# Editing a helical minibinder against a Bacteroidota helix-turn-helix protein

The target was a helix-turn-helix protein from Bacteroidota, or possibly one domain of it. The site centred on a long helix near its N-terminus, where hydrophobic side chains lie among charged ones, and extended to neighbouring loops. The binder had 63 residues and three helices.

Target sequence: MQIEILTKEELQRFKFELIEEIKQTIRTDETVTNKQFLRSSEVRKLLKISSGTLQNLRIKGILPYEKIGGIFYYAHADIEQLLGEIGNS

Starting binder: SNFWLMRLSKRFDEEVAKNPVLTRRDAIRVMRGAVVKFLVEEGGESEKDAQRFANKVTAPFEQ

In silico complex, binder last:
Amino acid sequence: MQIEILTKEELQRFKFELIEEIKQTIRTDETVTNKQFLRSSEVRKLLKISSGTLQNLRIKGILPYEKIGGIFYYAHADIEQLLGEIGNS
Amino acid sequence: SNFWLMRLSKRFDEEVAKNPVLTRRDAIRVMRGAVVKFLVEEGGESEKDAQRFANKVTAPFEQ
């Protein structure tokens, strides 16, 4: 029998290792910033806006976000879409 | 900075629940698919670029 069956513990280890590989790959690819998630400070720098302005964008539903553990995260694609809308509208 | 790790881990759990994983080859295939979905839906990548990236990060585990 040559079937290699994973235990639940081995699957969790593989999951962790893959996530670490992804993290390292994204961190070393500084020319592809629109393919990652950003924190509020990074968004403020990218859009050149104040914290109050960013808060208004969240409250008004203009900029999608995810809040986990009290921290805001923004997808780079949503930032790019917002930039396109500002330039077009 | 490490917060999206939790979201990615959750996506892996969701895909494993939908696709029974018995072998290492299954794990690689299911997790690669999860990476693609995550990058398209959460990261804003095109499907083609997401697939390329997912293949790149899973390749070391296919040895």

All structures and outcomes here were computed by a predictive model, and none was measured in a laboratory. Each round was compared with the parent sequence, meaning the best design up to that point. Edits always refer to binder residues.

## 1. F3M

Introducing F3M gave no shift in predicted binding. Position 3, in the binder's N-terminal loop, made no persistent target contact as either phenylalanine or methionine. Elsewhere, binder V21 gained packing against target L11, while binder W4 lost target F37. The edit was not kept.

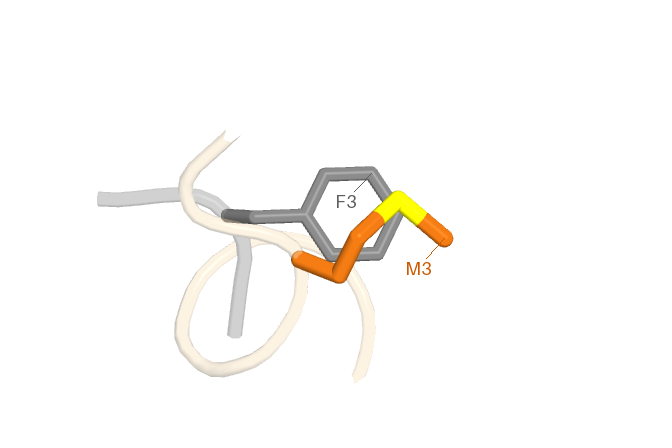
F3M, with the old side chain in gray and the new one in orange; target residues, blue in the close-ups, are too distant to appear here. Only one of the repeated predictions is pictured each time, with dashes for its possible hydrogen bonds; the text follows the consensus of the predictions, so the two can differ.

## 2. F3L

Put simply, F3L was predicted to leave the binder holding the target just as before. Leucine also found no lasting partner, and the same changes appeared at binder V21 and W4. The aromatic ring seemed dispensable in this pose, and the parent sequence stayed.

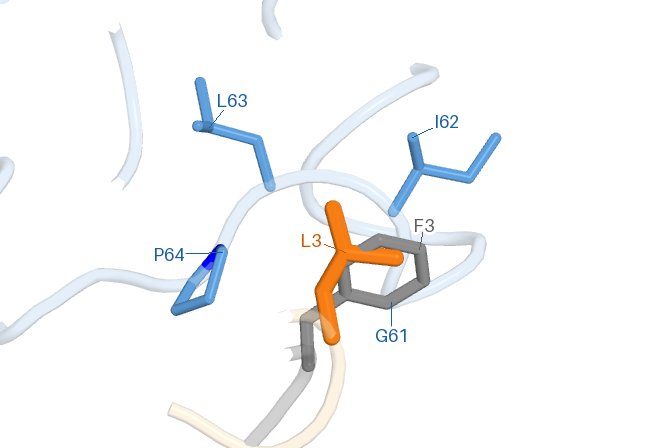
F3L near target G61, I62, L63 and P64.

## 3. F53A and F61N

In predicted binding, the F53A and F61N variant underperformed the parent sequence. In binder helix 3, F53 had rested against target I22, T25 and I26, and F61 against target F14, E17, L18 and E21. The variant could not be placed reliably and was discarded. Trading the rings for a methyl group and a polar amide probably removed useful nonpolar surface, though neither edit was isolated.

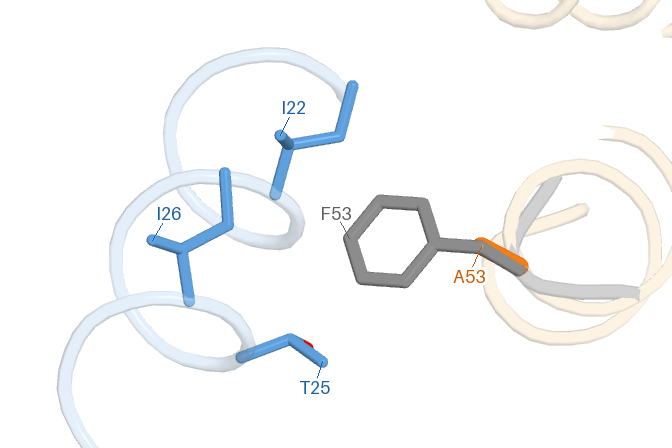
F53A beside target I22, T25 and I26.

## 4. V35Y

If tested, V35Y would be expected to come out level with the parent sequence. In binder helix 2, V35 had only grazed target I22, whereas the larger tyrosine packed against it. Binder F12 also reached target I22, and binder V21 reached target L11, but binder F53 lost target I22 and T25. The gains and losses may have cancelled, and the edit was dropped.

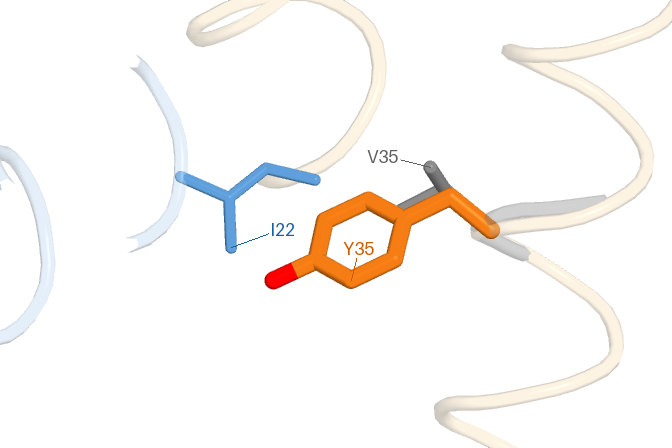
V35Y beside target I22.

## 5. F3R and F61K

With F3R and F61K, the modelled association with the target deteriorated, and the pair was rejected. No dependable pose emerged. Binder F3 had lacked a regular partner, whereas binder F61 had covered target F14, L18 and the neighbouring glutamates E17 and E21. Lysine might suit those acids but would replace the ring's hydrophobic face poorly. This made F61K the likelier cause, although it was not tested alone.

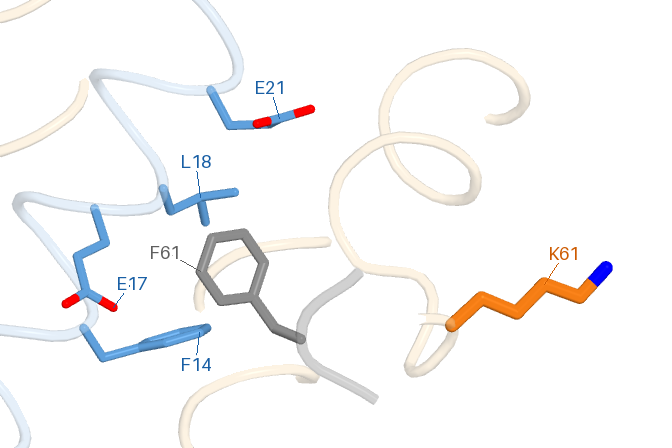
F61K among target F14, E17, L18 and E21.

## 6. S1D and F3W

The S1D and F3W variant was predicted to bind on par with the parent sequence. Binder position 1 stayed out of steady contact, while the large indole at position 3 reached target F37 and Y73. This new aromatic packing brought no evident advantage to the pair, and neither edit was retained.

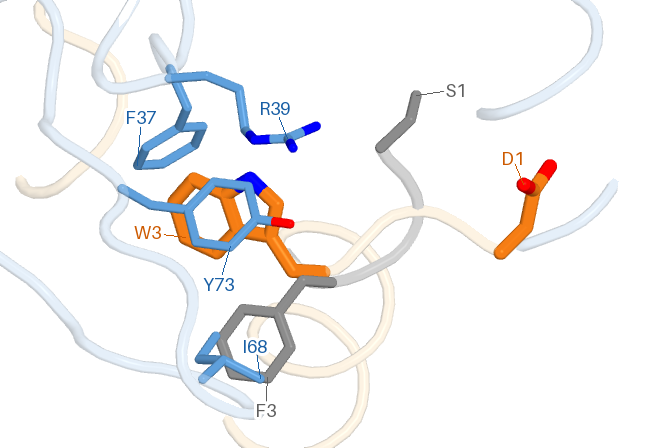
S1D and F3W, with target F37, R39, I68 and Y73.

## 7. F3E

Introducing F3E produced no change in computed binding. Like phenylalanine, glutamate formed no stable target contact, which may explain why a charge was tolerated. The pose shifted, with binder P60 meeting target E21 and binder W4 leaving target F37. The parent sequence was unchanged.

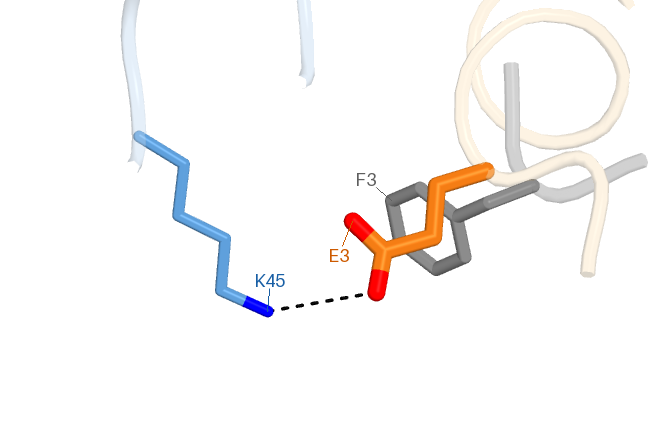
F3E near target K45.

## 8. S9W

In short, S9W was predicted to make the binder stick neither more nor less tightly. In binder helix 1, S9 had hydrogen-bonded to target K15. Tryptophan instead lay against target K15, F16 and I19. Nonpolar packing apparently compensated for the lost hydrogen bond without surpassing it, so serine remained.

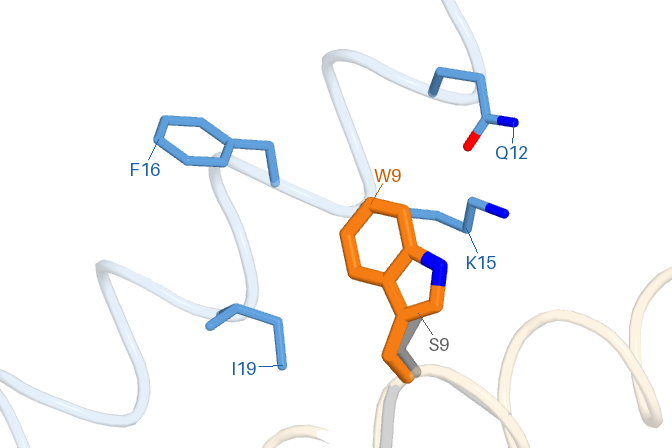
S9W with target Q12, K15, F16 and I19.

## 9. F3L and R24V

The modelled binding of the F3L and R24V variant paralleled that of the parent sequence. Binder L3 again had no consistent contact. In binder helix 2, R24 had packed against target L6, and valine kept that contact and added target E4. Binder P60 also met target E21. The arginine's charge appeared unnecessary, but the edits were not adopted.

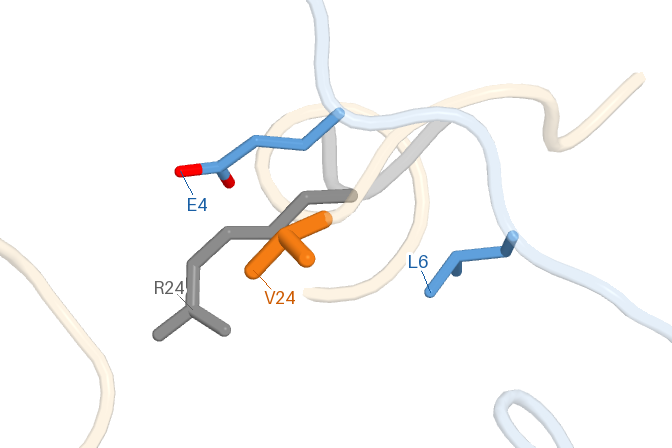
R24V beside target E4 and L6.

## 10. F12V

F12V was projected to come out even with the parent sequence. In binder helix 1, F12 had touched target K15, L18 and I19. The shorter valine reached only K15, against which binder D13 now also packed. Losing the hydrophobic contacts had little apparent cost, suggesting that a ring was not required here. The edit was set aside.

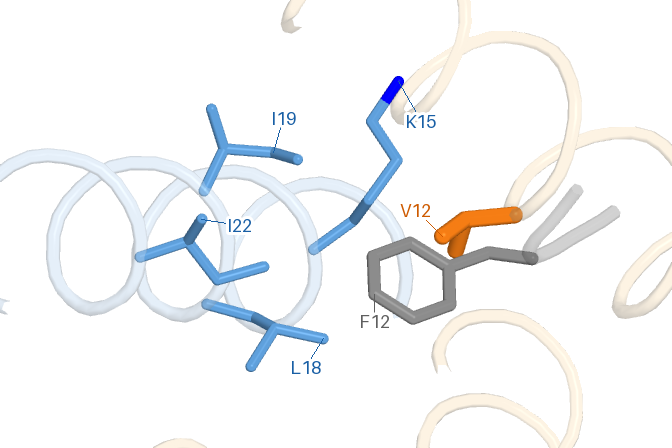
F12V facing target K15, L18, I19 and I22.

## 11. L22Q and G43T

With L22Q and G43T, the predicted association seemed to hold. Both positions lay in binder loops. L22 had formed a backbone-to-backbone hydrogen bond with target L6, and G43 had only brushed target K35 and A77. A backbone bond needs no particular side chain, which could explain the tolerance, but the pose was too uncertain to show whether it survived. Neither edit went forward.

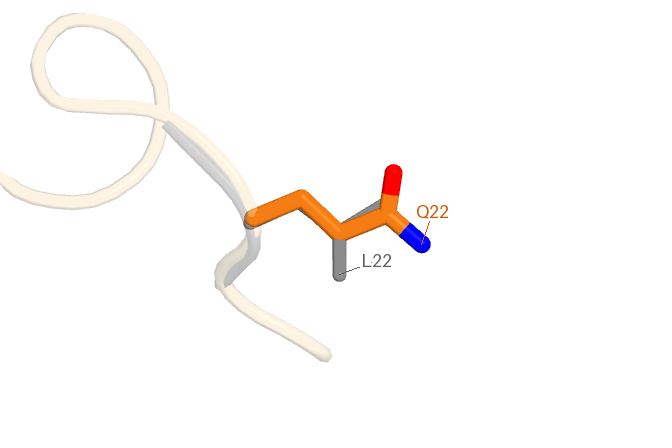
L22Q, with no target residue close enough to be drawn.

## 12. L8N and V57M

The L8N and V57M variant was expected to bind more weakly than the parent sequence. Binder L8, in helix 1, had packed against target I22, and binder V57, in helix 3, against target L18, I22 and T25. No trustworthy pose was obtained, and the pair was discarded. Asparagine may have been too polar for this patch, methionine too long, or both.

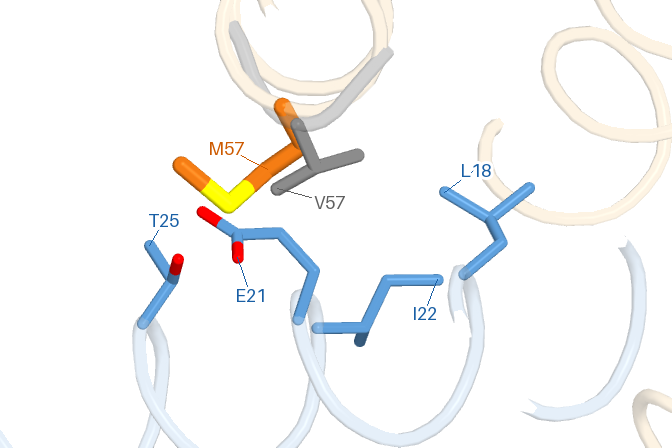
V57M with target L18, E21, I22 and T25.

## 13. S9G and V57L

Introducing S9G and V57L led to a decline in predicted binding, and the parent sequence stood. The new contacts could not be established. Glycine removed the hydroxyl at binder position 9, where serine had bonded to target K15, and it tends to destabilize helices. Leucine may have crowded the space that binder V57 filled against target L18, I22 and T25. The contributions could not be separated.

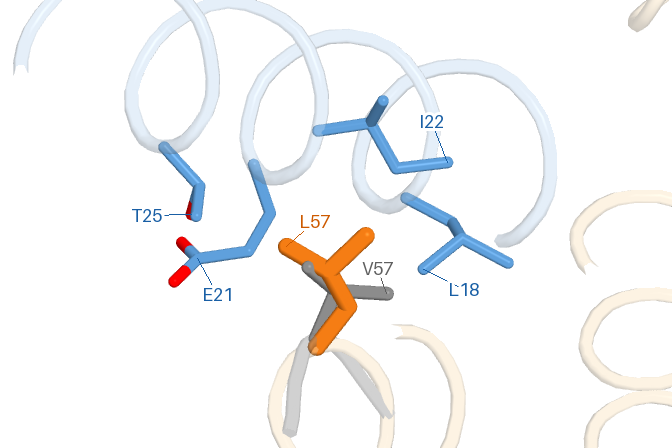
V57L with target L18, E21, I22 and T25.

## 14. L8K

L8K was predicted to make the binder grip the target less tightly, and it was rejected. The variant had no well-defined pose, but this single edit tied the loss to binder position 8. Leucine had met target I22, so a charged group there probably disrupted hydrophobic packing. The result with the polar L8N in round 12 was consistent with this reading.

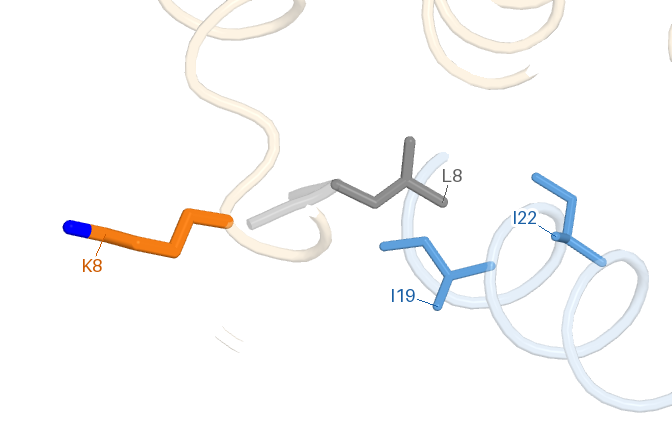
L8K near target I19 and I22.

## 15. I28V

The computed binding of the I28V variant matched that of the parent sequence. In binder helix 2, I28 had leaned on target F14. Valine is similarly branched and nonpolar, only one carbon smaller, and may have served equally well, although its placement was uncertain. Isoleucine was retained.

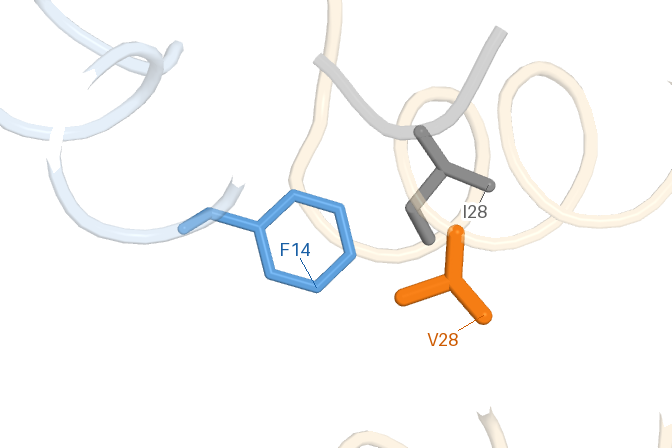
I28V beside target F14.

## 16. V57Y and F61W

If tested, V57Y with F61W would be expected to fall behind the parent sequence. Both edits enlarged helix 3 residues that had already fitted against the target helix, binder V57 at target L18, I22 and T25, and binder F61 around target F14 and L18. Crowding was a plausible cause, but no reliable pose confirmed it, and neither edit was isolated. Both were dropped.

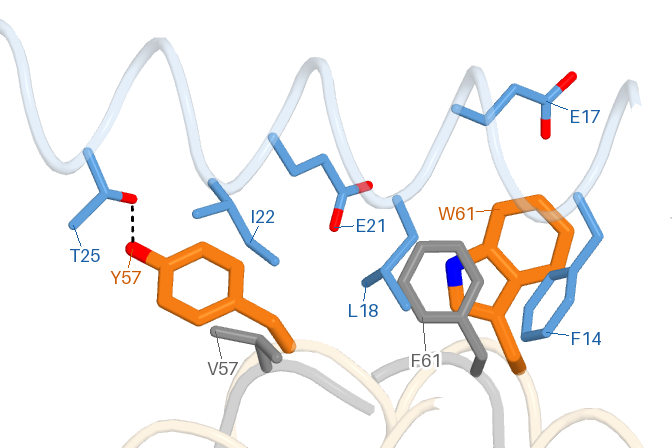
V57Y and F61W with target F14, E17, L18, E21, I22 and T25.

## 17. E45V

With E45V, the modelled association improved. In the loop between binder helices 2 and 3, E45 had packed against target K35 without forming a salt bridge. Valine packed against target Q36 instead. Further away, binder F3 and W4 gained contact with target Y65, and binder L5 formed a backbone hydrogen bond to target E66.

A compact, uncharged side chain may have let the loop settle differently, although the local contacts did not explain the distant gains. This variant became the parent sequence.

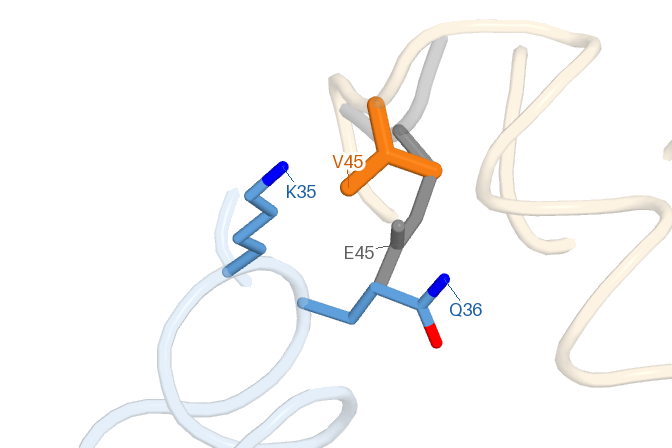
E45V beside target K35 and Q36.

## 18. F12L and L22A

The F12L and L22A variant, built on E45V, was predicted to bind far more strongly than the parent sequence. Binder L12 kept target K15 and I19 but gave up target L18, while binder A22 preserved the backbone hydrogen bond with target L6.

The binder's N-terminal contacts also changed. Binder W4 left target Y65, packed against target I22 and hydrogen-bonded to target Q36. Binder F3 lost target E66 and gained target P64, which binder N2 released. The smaller side chains may have allowed a closer fit, but F12V had made no difference in the starting design, and neither new edit could be credited alone. Both were kept.

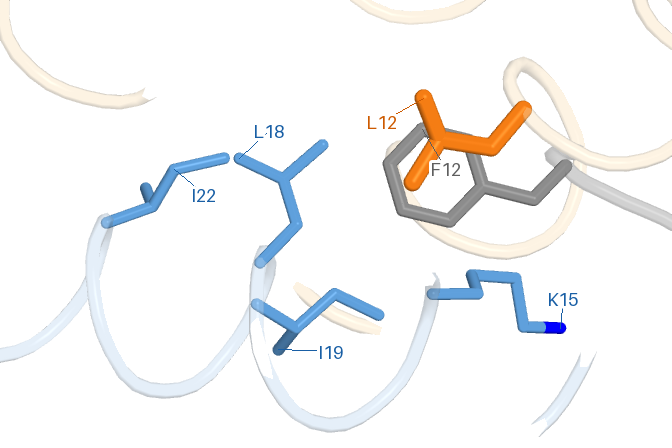
F12L facing target K15, L18, I19 and I22.

The best design overall carried F12L, L22A and E45V. Its predicted binding was far better than that of the starting binder, and its interface was modelled with confidence.

Final binder: SNFWLMRLSKRLDEEVAKNPVATRRDAIRVMRGAVVKFLVEEGGVSEKDAQRFANKVTAPFEQ

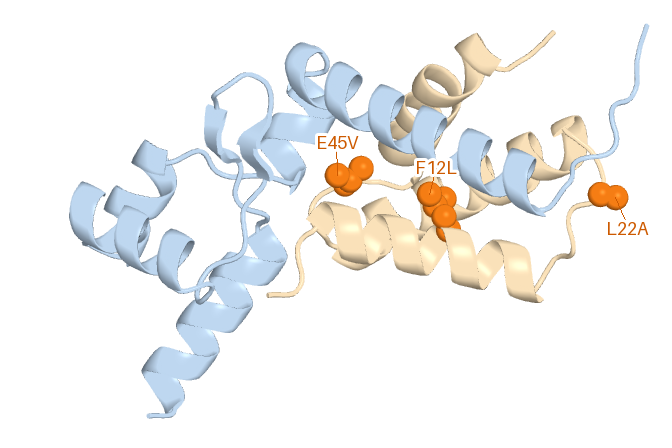
The final complex, with the target in pale blue, the binder in pale orange and the side chains that differ from the start as orange spheres.

The predictions favored nonpolar coverage of target F14, L18, I19 and I22 by side chains of suitable size. On the binder, this meant leucine at positions 8 and 12, M31, a compact V57, and phenylalanine at 53 and 61. Binder W4 linked this patch to target Q36, F37 and E66, and a valine at 45 packed against target V32 and Q36.

Polar contacts bordered this core. Binder D13, D49, K56 and R7 formed salt bridges with target K15, K35, D29 and D78, respectively, though these pairs were not tested by editing. Binder A22 and R24 bonded through their backbones to target L6 and E4, and alanine sufficed at 22. Position 3 tolerated varied side chains in the starting design.

The predictions argued against lysine, and probably other polar residues, at binder position 8. They also disfavored every variant that enlarged V57 or replaced F53 or F61, although those edits were only tried in pairs. Extra bulk at positions 3, 9 or 35 added contacts without improving predicted binding.